Substitutions in a nanobody against a DUF2141 protein

The target was a DUF2141 domain-containing protein from Alteromonadales: MNKLQGLMFASMTLMATAAVADEGHELTVVVTGVSSAEGNIRAVLCQEDEQFPNVCEIRQVVPAAEGTVKIVFPDIPAGEYAFAAFHDANDDQRLNFSQNGMPAEGLIFSQDAMGRMGPPNFQDSAFELTDDQRILAAARYFE

The starting binder was this nanobody: QVQLQESGGGLVQAGGSLRLSCAASGNTSSNLWMGWYRQAPGKEREFVAAIFGGLGEGYADSVKGRFTISRDNAKNTVYLQMNSLKPEDTAVYYCASGLLRYWGQGTQVTVSS

Predicted complex (target, then binder):
């Protein structure tokens, strides 16, 4: 410890903020109901102070597979998160729309939050990560 | 509840431009998706353009290349820039949010030849 001088224990002030950072955990998101193996699943894992789901630091892209796709986020600190993804079947890295104005690609949100009130916010999708963890999220297709 | 207010409609000559605005108010979890639809007399309401946050935007084939949807997140407002207007674009234009759950009152666009 620093300090100061410190006789025995002193001061650990500076360490308190650094010591709050936990060891990272592995989050596995099991995406179900994927309609085809075309393209990729593009995913984000967002904290509340980010702009869910658009601007988030933690990202993954995995190949699509029909039925079930696992997305692994390694080394994630404990905390509150929201997961979002879309099935980018044509691999253009953008969410596409059908001619009726609805999303043309599958959307996935943690807590299966894409539902009653339309697209969810962070709070509708939020979950707590405390250890290595597996969550389920269903892909939803419109038309 | 979300409230949507359109503005910017009017009368314009063919080949001209207009910019529509849709200000959203109210507390909602779902203003990520916002869209424009239009309805001409005696016709069904049809899709014009939509935007989903920063993930993408889409257009009906009949307006693609002439119309541009955009969003000002700070003002919670979407815009429809309409260029190269045609008489066939004459309609009441409606703003929608929440994947068609919420609708504005509409703004008239009339394109004269």
């Amino acid at each position: 410890m620093n300090k100061l001088q410190g006789l025995m224990f002193a001061s650990m002030t500076l360490m308190a903020t650094a010591a709050v950072a936990d060891e990272g955990h592995e989050l596995t998101v099991v995406v179900t109901g994927v309609s085809s193996a075309e393209g990729n699943i593009r995913a984000v894992l967002c904290q509340e102070d980010e702009q869910f789901p658009n601007v988030c630091e933690i990202r993954q892209v995995v190949p699509a597979a029909e039925g079930t796709v696992k997305i692994v986020f390694p080394d994630i600190p404990a905390g509150e998160y929201a997961f979002a993804a879309f099935h980018d079947a044509n691999d253009d890295q953008r969410l596409n729309f059908s001619q009726n104005g609805m999303p043309a690609e599958g959307l996935i949100f943690s807590q299966d939050a894409m539902g009653r009130m339309g697209p969810p916010n962070f709070q509708d999708s939020a979950f707590e990560l405390t250890d290595d963890q597996r969550i389920l999220a269903a892909a939803r297709y419109f038309e | 509840q979300v409230q949507l207010q359109e503005s910017g409609g009017g009368l314009v000559q063919a080949g001209g431009s207009l910019r529509l605005s849709c200000a959203a108010s109210g507390n909602t979890s779902s203003n990520l998706w916002m869209g424009w639809y239009r309805q001409a007399p005696g016709k069904e309401r049809e899709f014009v353009a939509a935007i989903f946050g920063g993930l993408g935007e889409g257009y009906a084939d009949s307006v693609k290349g002439r119309f541009t949807i955009s969003r000002d997140n700070a003002k919670n407002t979407v815009y429809l820039q309409m260029n190269s207007l045609k008489p066939e674009d004459t309609a009441v234009y409606y703003c929608a949010s929440g994947l068609l759950r919420y609708w504005g009152q509409g703004t008239q666009v009339t394109v004269s030849s």

The site consisted mostly of target loops, with hydrophobic side chains at Pro53, Leu95, Phe97, Met102, Pro103 and Pro119, and strand residues such as Phe86 and Leu107 nearby. The nanobody met this surface with Leu32 in CDR1, Ala50, Phe52 and Leu55 in CDR2, and Leu99 and Leu100 in CDR3. Its Trp33, Tyr37, Tyr59 and Asp61 formed hydrogen bonds to the target's Gln99–Gly101 stretch, against which binder Phe47 also rested. Numbering is sequential along each chain and follows no antibody scheme.

All structures and binding effects described here were predicted by computation, and none was measured. Each step began from the best design so far, called the parent sequence.

The first step, Ile51Tyr + Gly53Glu, scored below the parent sequence. The original CDR2 residues had only grazed target Phe97 and Asn54, and neither replacement found a lasting partner. The binder also lost hydrogen bonds from Trp33 to target Gly101 and from Gly54 to target Asn54. The added bulk may have disturbed the loop.

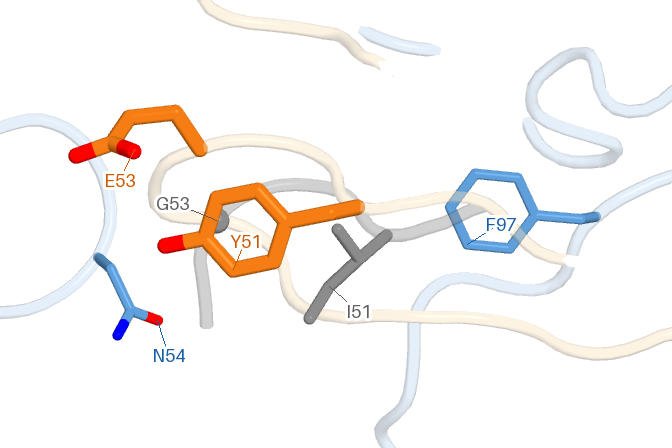
Ile51Tyr + Gly53Glu near target Asn54 and Phe97, with old side chains in gray, new ones in orange and target residues in blue. These views use one predicted model apiece and draw its polar contacts as dashes; the text follows the consensus of the predictions, so the two can differ.

Ser30Phe + Leu55Ile + Gly98Met gave a predicted loss. Binder Leu55 had packed against target Leu95 and shared a backbone hydrogen bond with it, whereas isoleucine lay against target Phe86 instead. The larger side chains at 30 and 98 added no firm contact. None of the substitutions could be blamed individually.

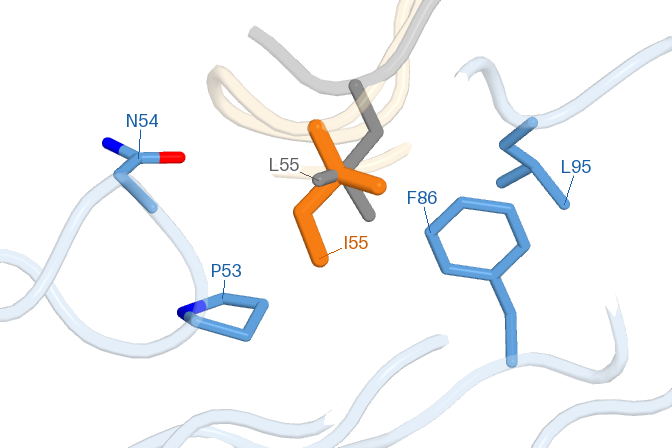
Leu55Ile with target Pro53, Asn54, Phe86 and Leu95.

With Ala50Tyr + Gly54Thr + Arg101Glu, the nanobody was expected to be a much weaker binder. In the parent sequence, Ala50 had touched target Phe97, Gly54 had hydrogen-bonded to target Asn54, and Arg101 had engaged target Arg116 and Met117. The variant could not be placed reliably, so its contacts offered no explanation.

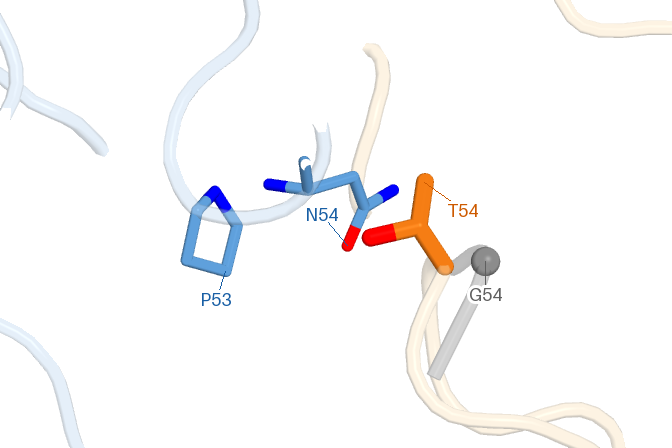
Gly54Thr beside target Pro53 and Asn54, with the variant laid onto the earlier design's pose.

Gly98Leu, tried alone, scored far below the parent sequence. This CDR3 glycine had skimmed target Met117, Gly118 and Pro119, and leucine left no dependable model of the complex. Together with the earlier methionine variant, this suggested little tolerance for a bulky side chain here.

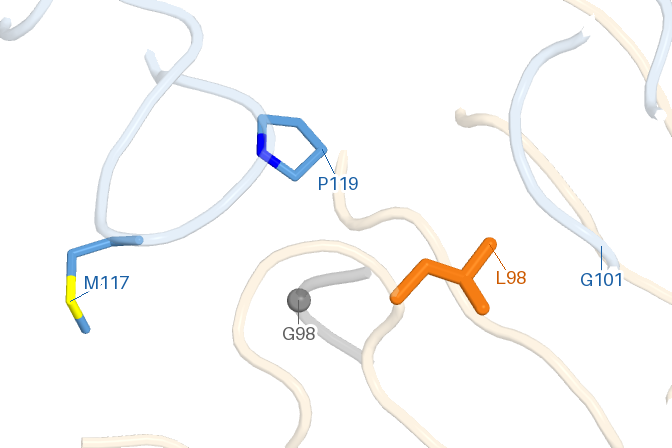
Gly98Leu overlaid on the earlier design's pose, with target Gly101, Met117 and Pro119.

Leu99Phe brought a predicted gain. Leucine had nestled among target Met102, Pro103, Pro119 and Phe142, and phenylalanine kept those partners while reaching target Met114 and Gly118. Aromatic rings pack well against methionine and proline, and the broader side chain probably filled this hydrophobic patch more completely. The variant became the parent sequence.

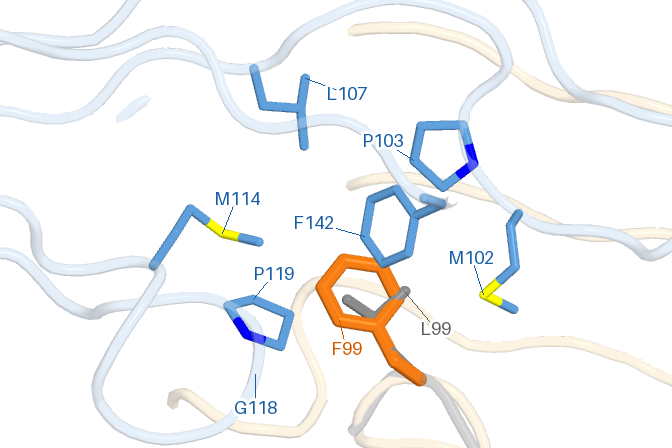
Leu99Phe among target Met102, Pro103, Leu107, Met114, Gly118, Pro119 and Phe142.

Phe52Val was expected to make a weaker binder. Valine still met target Leu95 and Phe97 but fell short of Pro103, Leu107 and Pro119, which the ring had reached. Hydrophobic character alone seemed insufficient at this CDR2 position without the size to span the surface.

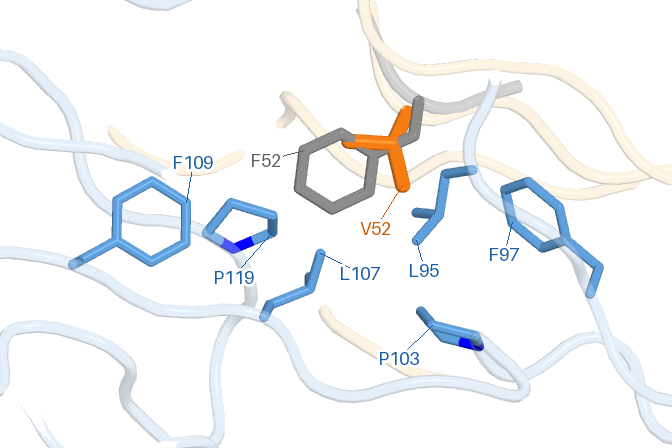
Phe52Val with target Leu95, Phe97, Pro103, Leu107, Phe109 and Pro119.

Leu32Thr scored about level with the parent sequence and was not kept. This CDR1 position exchanged target Pro53 and Pro119 for Met117. Binder Trp33 and Phe52 picked up contacts, while Leu55 lost its backbone hydrogen bond and Glu57 its salt bridge to target Arg94. These changes may have offset one another.

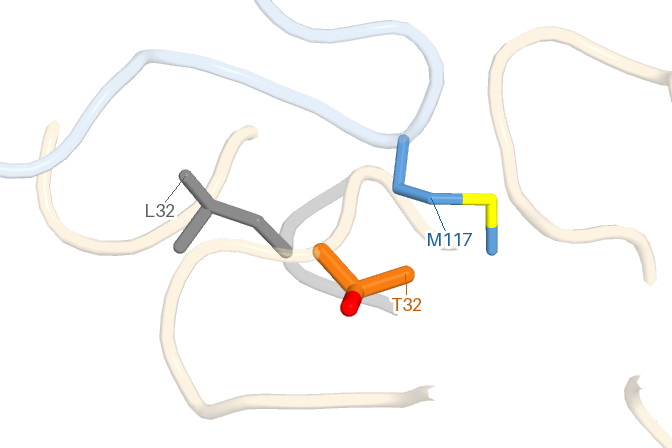
Leu32Thr near target Met117, with the old binder laid onto the new pose.

Ser29Phe + Ala50Met led to a predicted loss. Binder Ser29 had rested on target Asn121, but phenylalanine found no stable contact. Met50 retained target Phe97 and added Gly101, yet the nanobody shifted toward target Met117, and its Leu32 left target Pro53 and Pro119. Either substitution could have caused the movement.

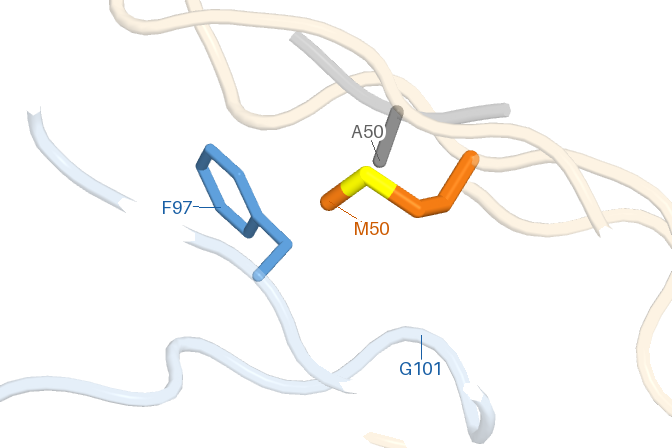
Ala50Met with target Phe97 and Gly101.

Ala50Tyr by itself produced a large predicted loss. Alanine had sat directly against target Phe97, and with tyrosine no credible bound arrangement emerged, probably because the ring did not fit. This substitution could have been enough to account for the third step's result.

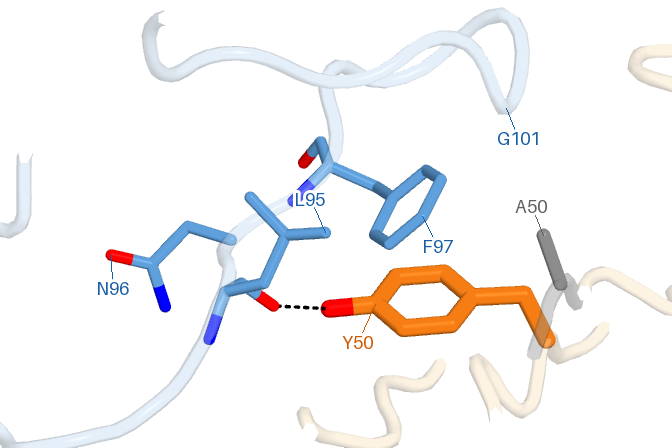
Ala50Tyr with target Leu95, Asn96, Phe97 and Gly101.

The Tyr59Lys variant scored below the parent sequence. Tyrosine's backbone had hydrogen-bonded to target Gln99, while lysine held no persistent contact. Since lysine offers the same backbone atoms, the ring may have helped to position them.

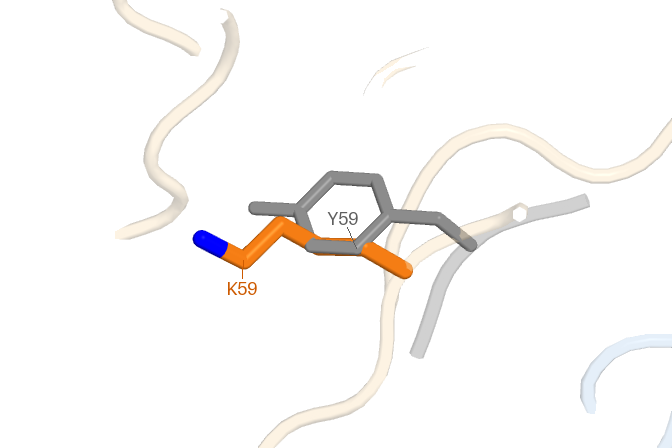
Tyr59Lys, with no target residue close enough to be drawn.

Ser29Pro + Ser30Gly was expected to give a stronger binder. Position 29 moved from target Asn121 to Met117, and Gly30 had no stable partner. Next to it, binder Asn31 gained packing against target Pro119 and a hydrogen bond to the backbone of target Pro120. Binder Leu32 switched to target Met117, and Leu55 lost its backbone bond. Proline restricts a backbone and glycine frees it, so the pair may have reshaped CDR1. Both joined Phe99 in the parent sequence.

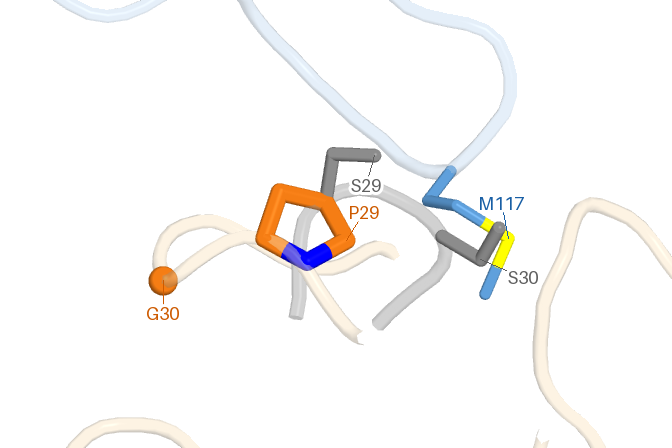
Ser29Pro + Ser30Gly near target Met117, with the old binder laid onto the new pose.

Pro29Thr + Leu32Ala + Leu55Phe left the prediction essentially unchanged. Positions 29 and 32 both gave up their packing against target Met117. Phe55 kept leucine's current partners, target Pro53 and Pro119, and added Phe109, perhaps compensating. The parent sequence stayed as it was.

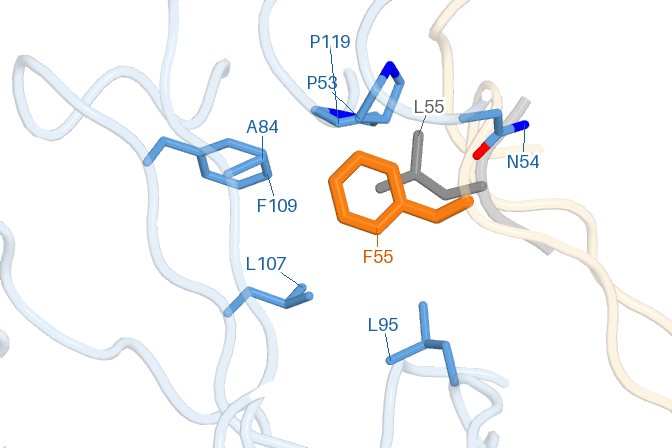
Leu55Phe with target Pro53, Asn54, Ala84, Leu95, Leu107, Phe109 and Pro119.

Pro29Thr + Asn31Thr + Leu55Phe scored above the parent sequence and replaced it. The threonines surrendered the contacts with target Met117, Pro119 and Pro120, and the nanobody settled differently. Its Phe55 now lay among target Pro53, Ala84, Ala85, Phe86, Leu95 and Leu107, with the backbone bond to Leu95 restored, while binder Leu32 met target Pro53 and Phe109. Seating the ring against the strands plausibly helped. However, the previous step had also included Thr29 and Phe55, so the benefit apparently depended on keeping Leu32, introducing Thr31, or both.

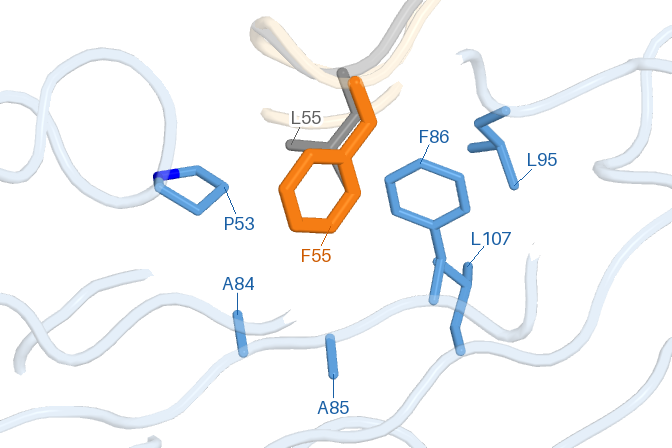
Leu55Phe among target Pro53, Ala84, Ala85, Phe86, Leu95 and Leu107, with the old binder laid onto the new pose.

For Phe52Val + Phe99Ser, the predicted loss was large. Valine no longer reached target Leu107, Phe109 or Met114, and small, polar serine merely brushed target Met102 and Phe142. Binder Phe47, Tyr59 and Asp61 also let go of target Gln99. Removing both rings probably stripped away much of the interface's hydrophobic core.

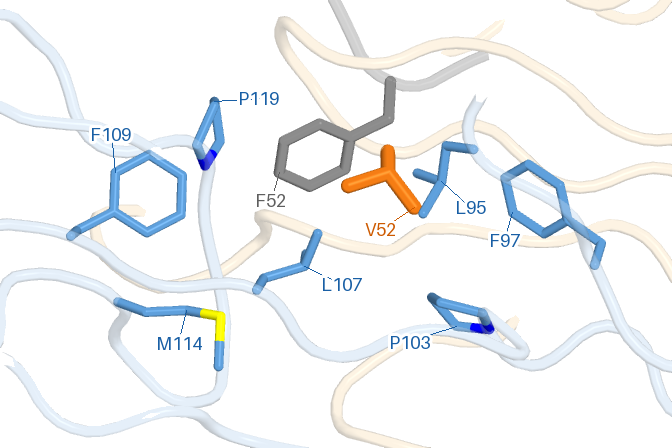
Phe52Val with target Leu95, Phe97, Pro103, Leu107, Phe109, Met114 and Pro119.

Leu32Gly + Gly54Glu + Leu100His yielded what was expected to be a weaker binder. Glu54 formed a salt bridge with target Arg59, and His100 kept its contact with target Met102 while hydrogen-bonding to the backbone of target Asn100. But glycine could not reproduce leucine's packing against target Pro53 and Phe109, and binder Phe55 also parted from Pro53. The new polar bonds may not have repaid the lost hydrophobic contact.

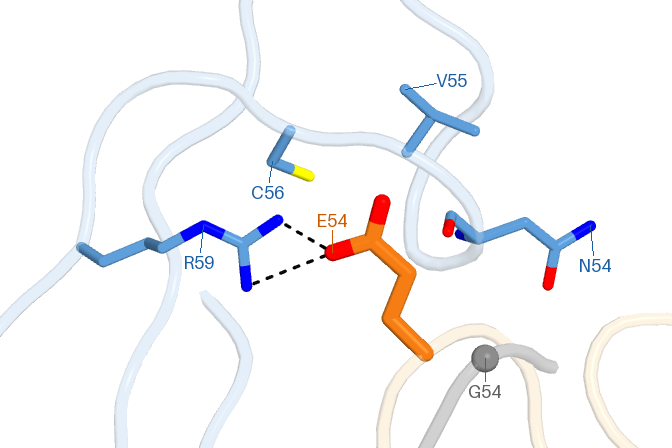
Gly54Glu with target Asn54, Val55, Cys56 and Arg59.

Gly56Tyr scored far below the parent sequence. This CDR2 glycine had lightly touched target Leu95 and Phe97, whereas tyrosine pressed against target Phe86, Arg94 and Leu95. Despite that local addition, binder Trp33 lost target Met102, and binder Phe52 lost target Phe109 and Met114.

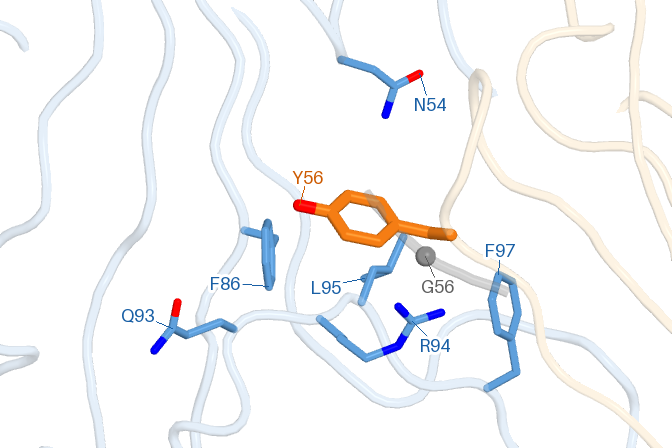
Gly56Tyr with target Asn54, Phe86, Gln93, Arg94, Leu95 and Phe97.

Gly56Ser caused a large predicted loss as well. Serine contacted target Leu95, but binder Trp33 and Phe52 again separated from target Met102 and Met114, respectively. Because even a small side chain was costly, the loop probably needed either the close approach or the backbone angles that glycine allows.

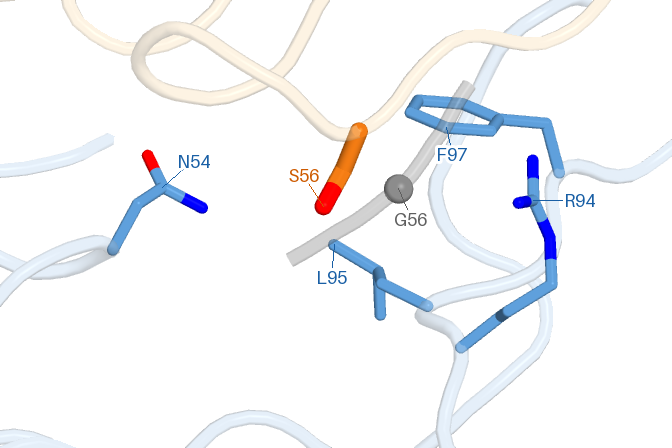
Gly56Ser with target Asn54, Arg94, Leu95 and Phe97.

The best design overall carried Ser29Thr + Ser30Gly + Asn31Thr + Leu55Phe + Leu99Phe. Its interface was modelled with confidence, and it was expected to be a much stronger binder than the starting nanobody.

Its sequence was: QVQLQESGGGLVQAGGSLRLSCAASGNTTGTLWMGWYRQAPGKEREFVAAIFGGFGEGYADSVKGRFTISRDNAKNTVYLQMNSLKPEDTAVYYCASGFLRYWGQGTQVTVSS

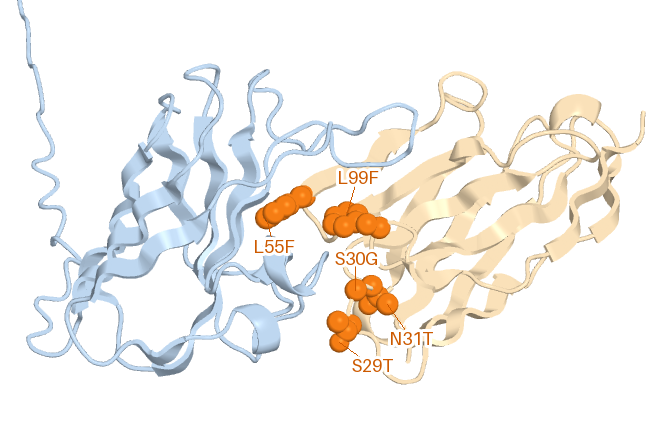
The whole final complex, with the target in pale blue, the binder in pale orange and side chains that differ from the start as orange spheres.

For this target, the predictions favored phenylalanines at binder positions 52, 55 and 99. The first spanned target Leu95, Phe97 and Leu107, the second reached the target's Ala84–Phe86 strand, and the third covered the patch around target Met102 and Pro119. In the best design, binder Leu32 supported them against target Pro53 and Phe109, although threonine had been tolerated there earlier, and binder Gly30 shared a backbone hydrogen bond with target Pro119. Binder Trp33, Tyr37, Phe47, Tyr59 and Asp61 held the target's Gln99–Gly101 stretch, though only Tyr59 among them was varied. The predictions also favored keeping the binder small at Ala50, Gly56 and Gly98. They argued against adding bulk there, shrinking the aromatic side chains, or accepting new contacts at the expense of the hydrophobic packing already in place.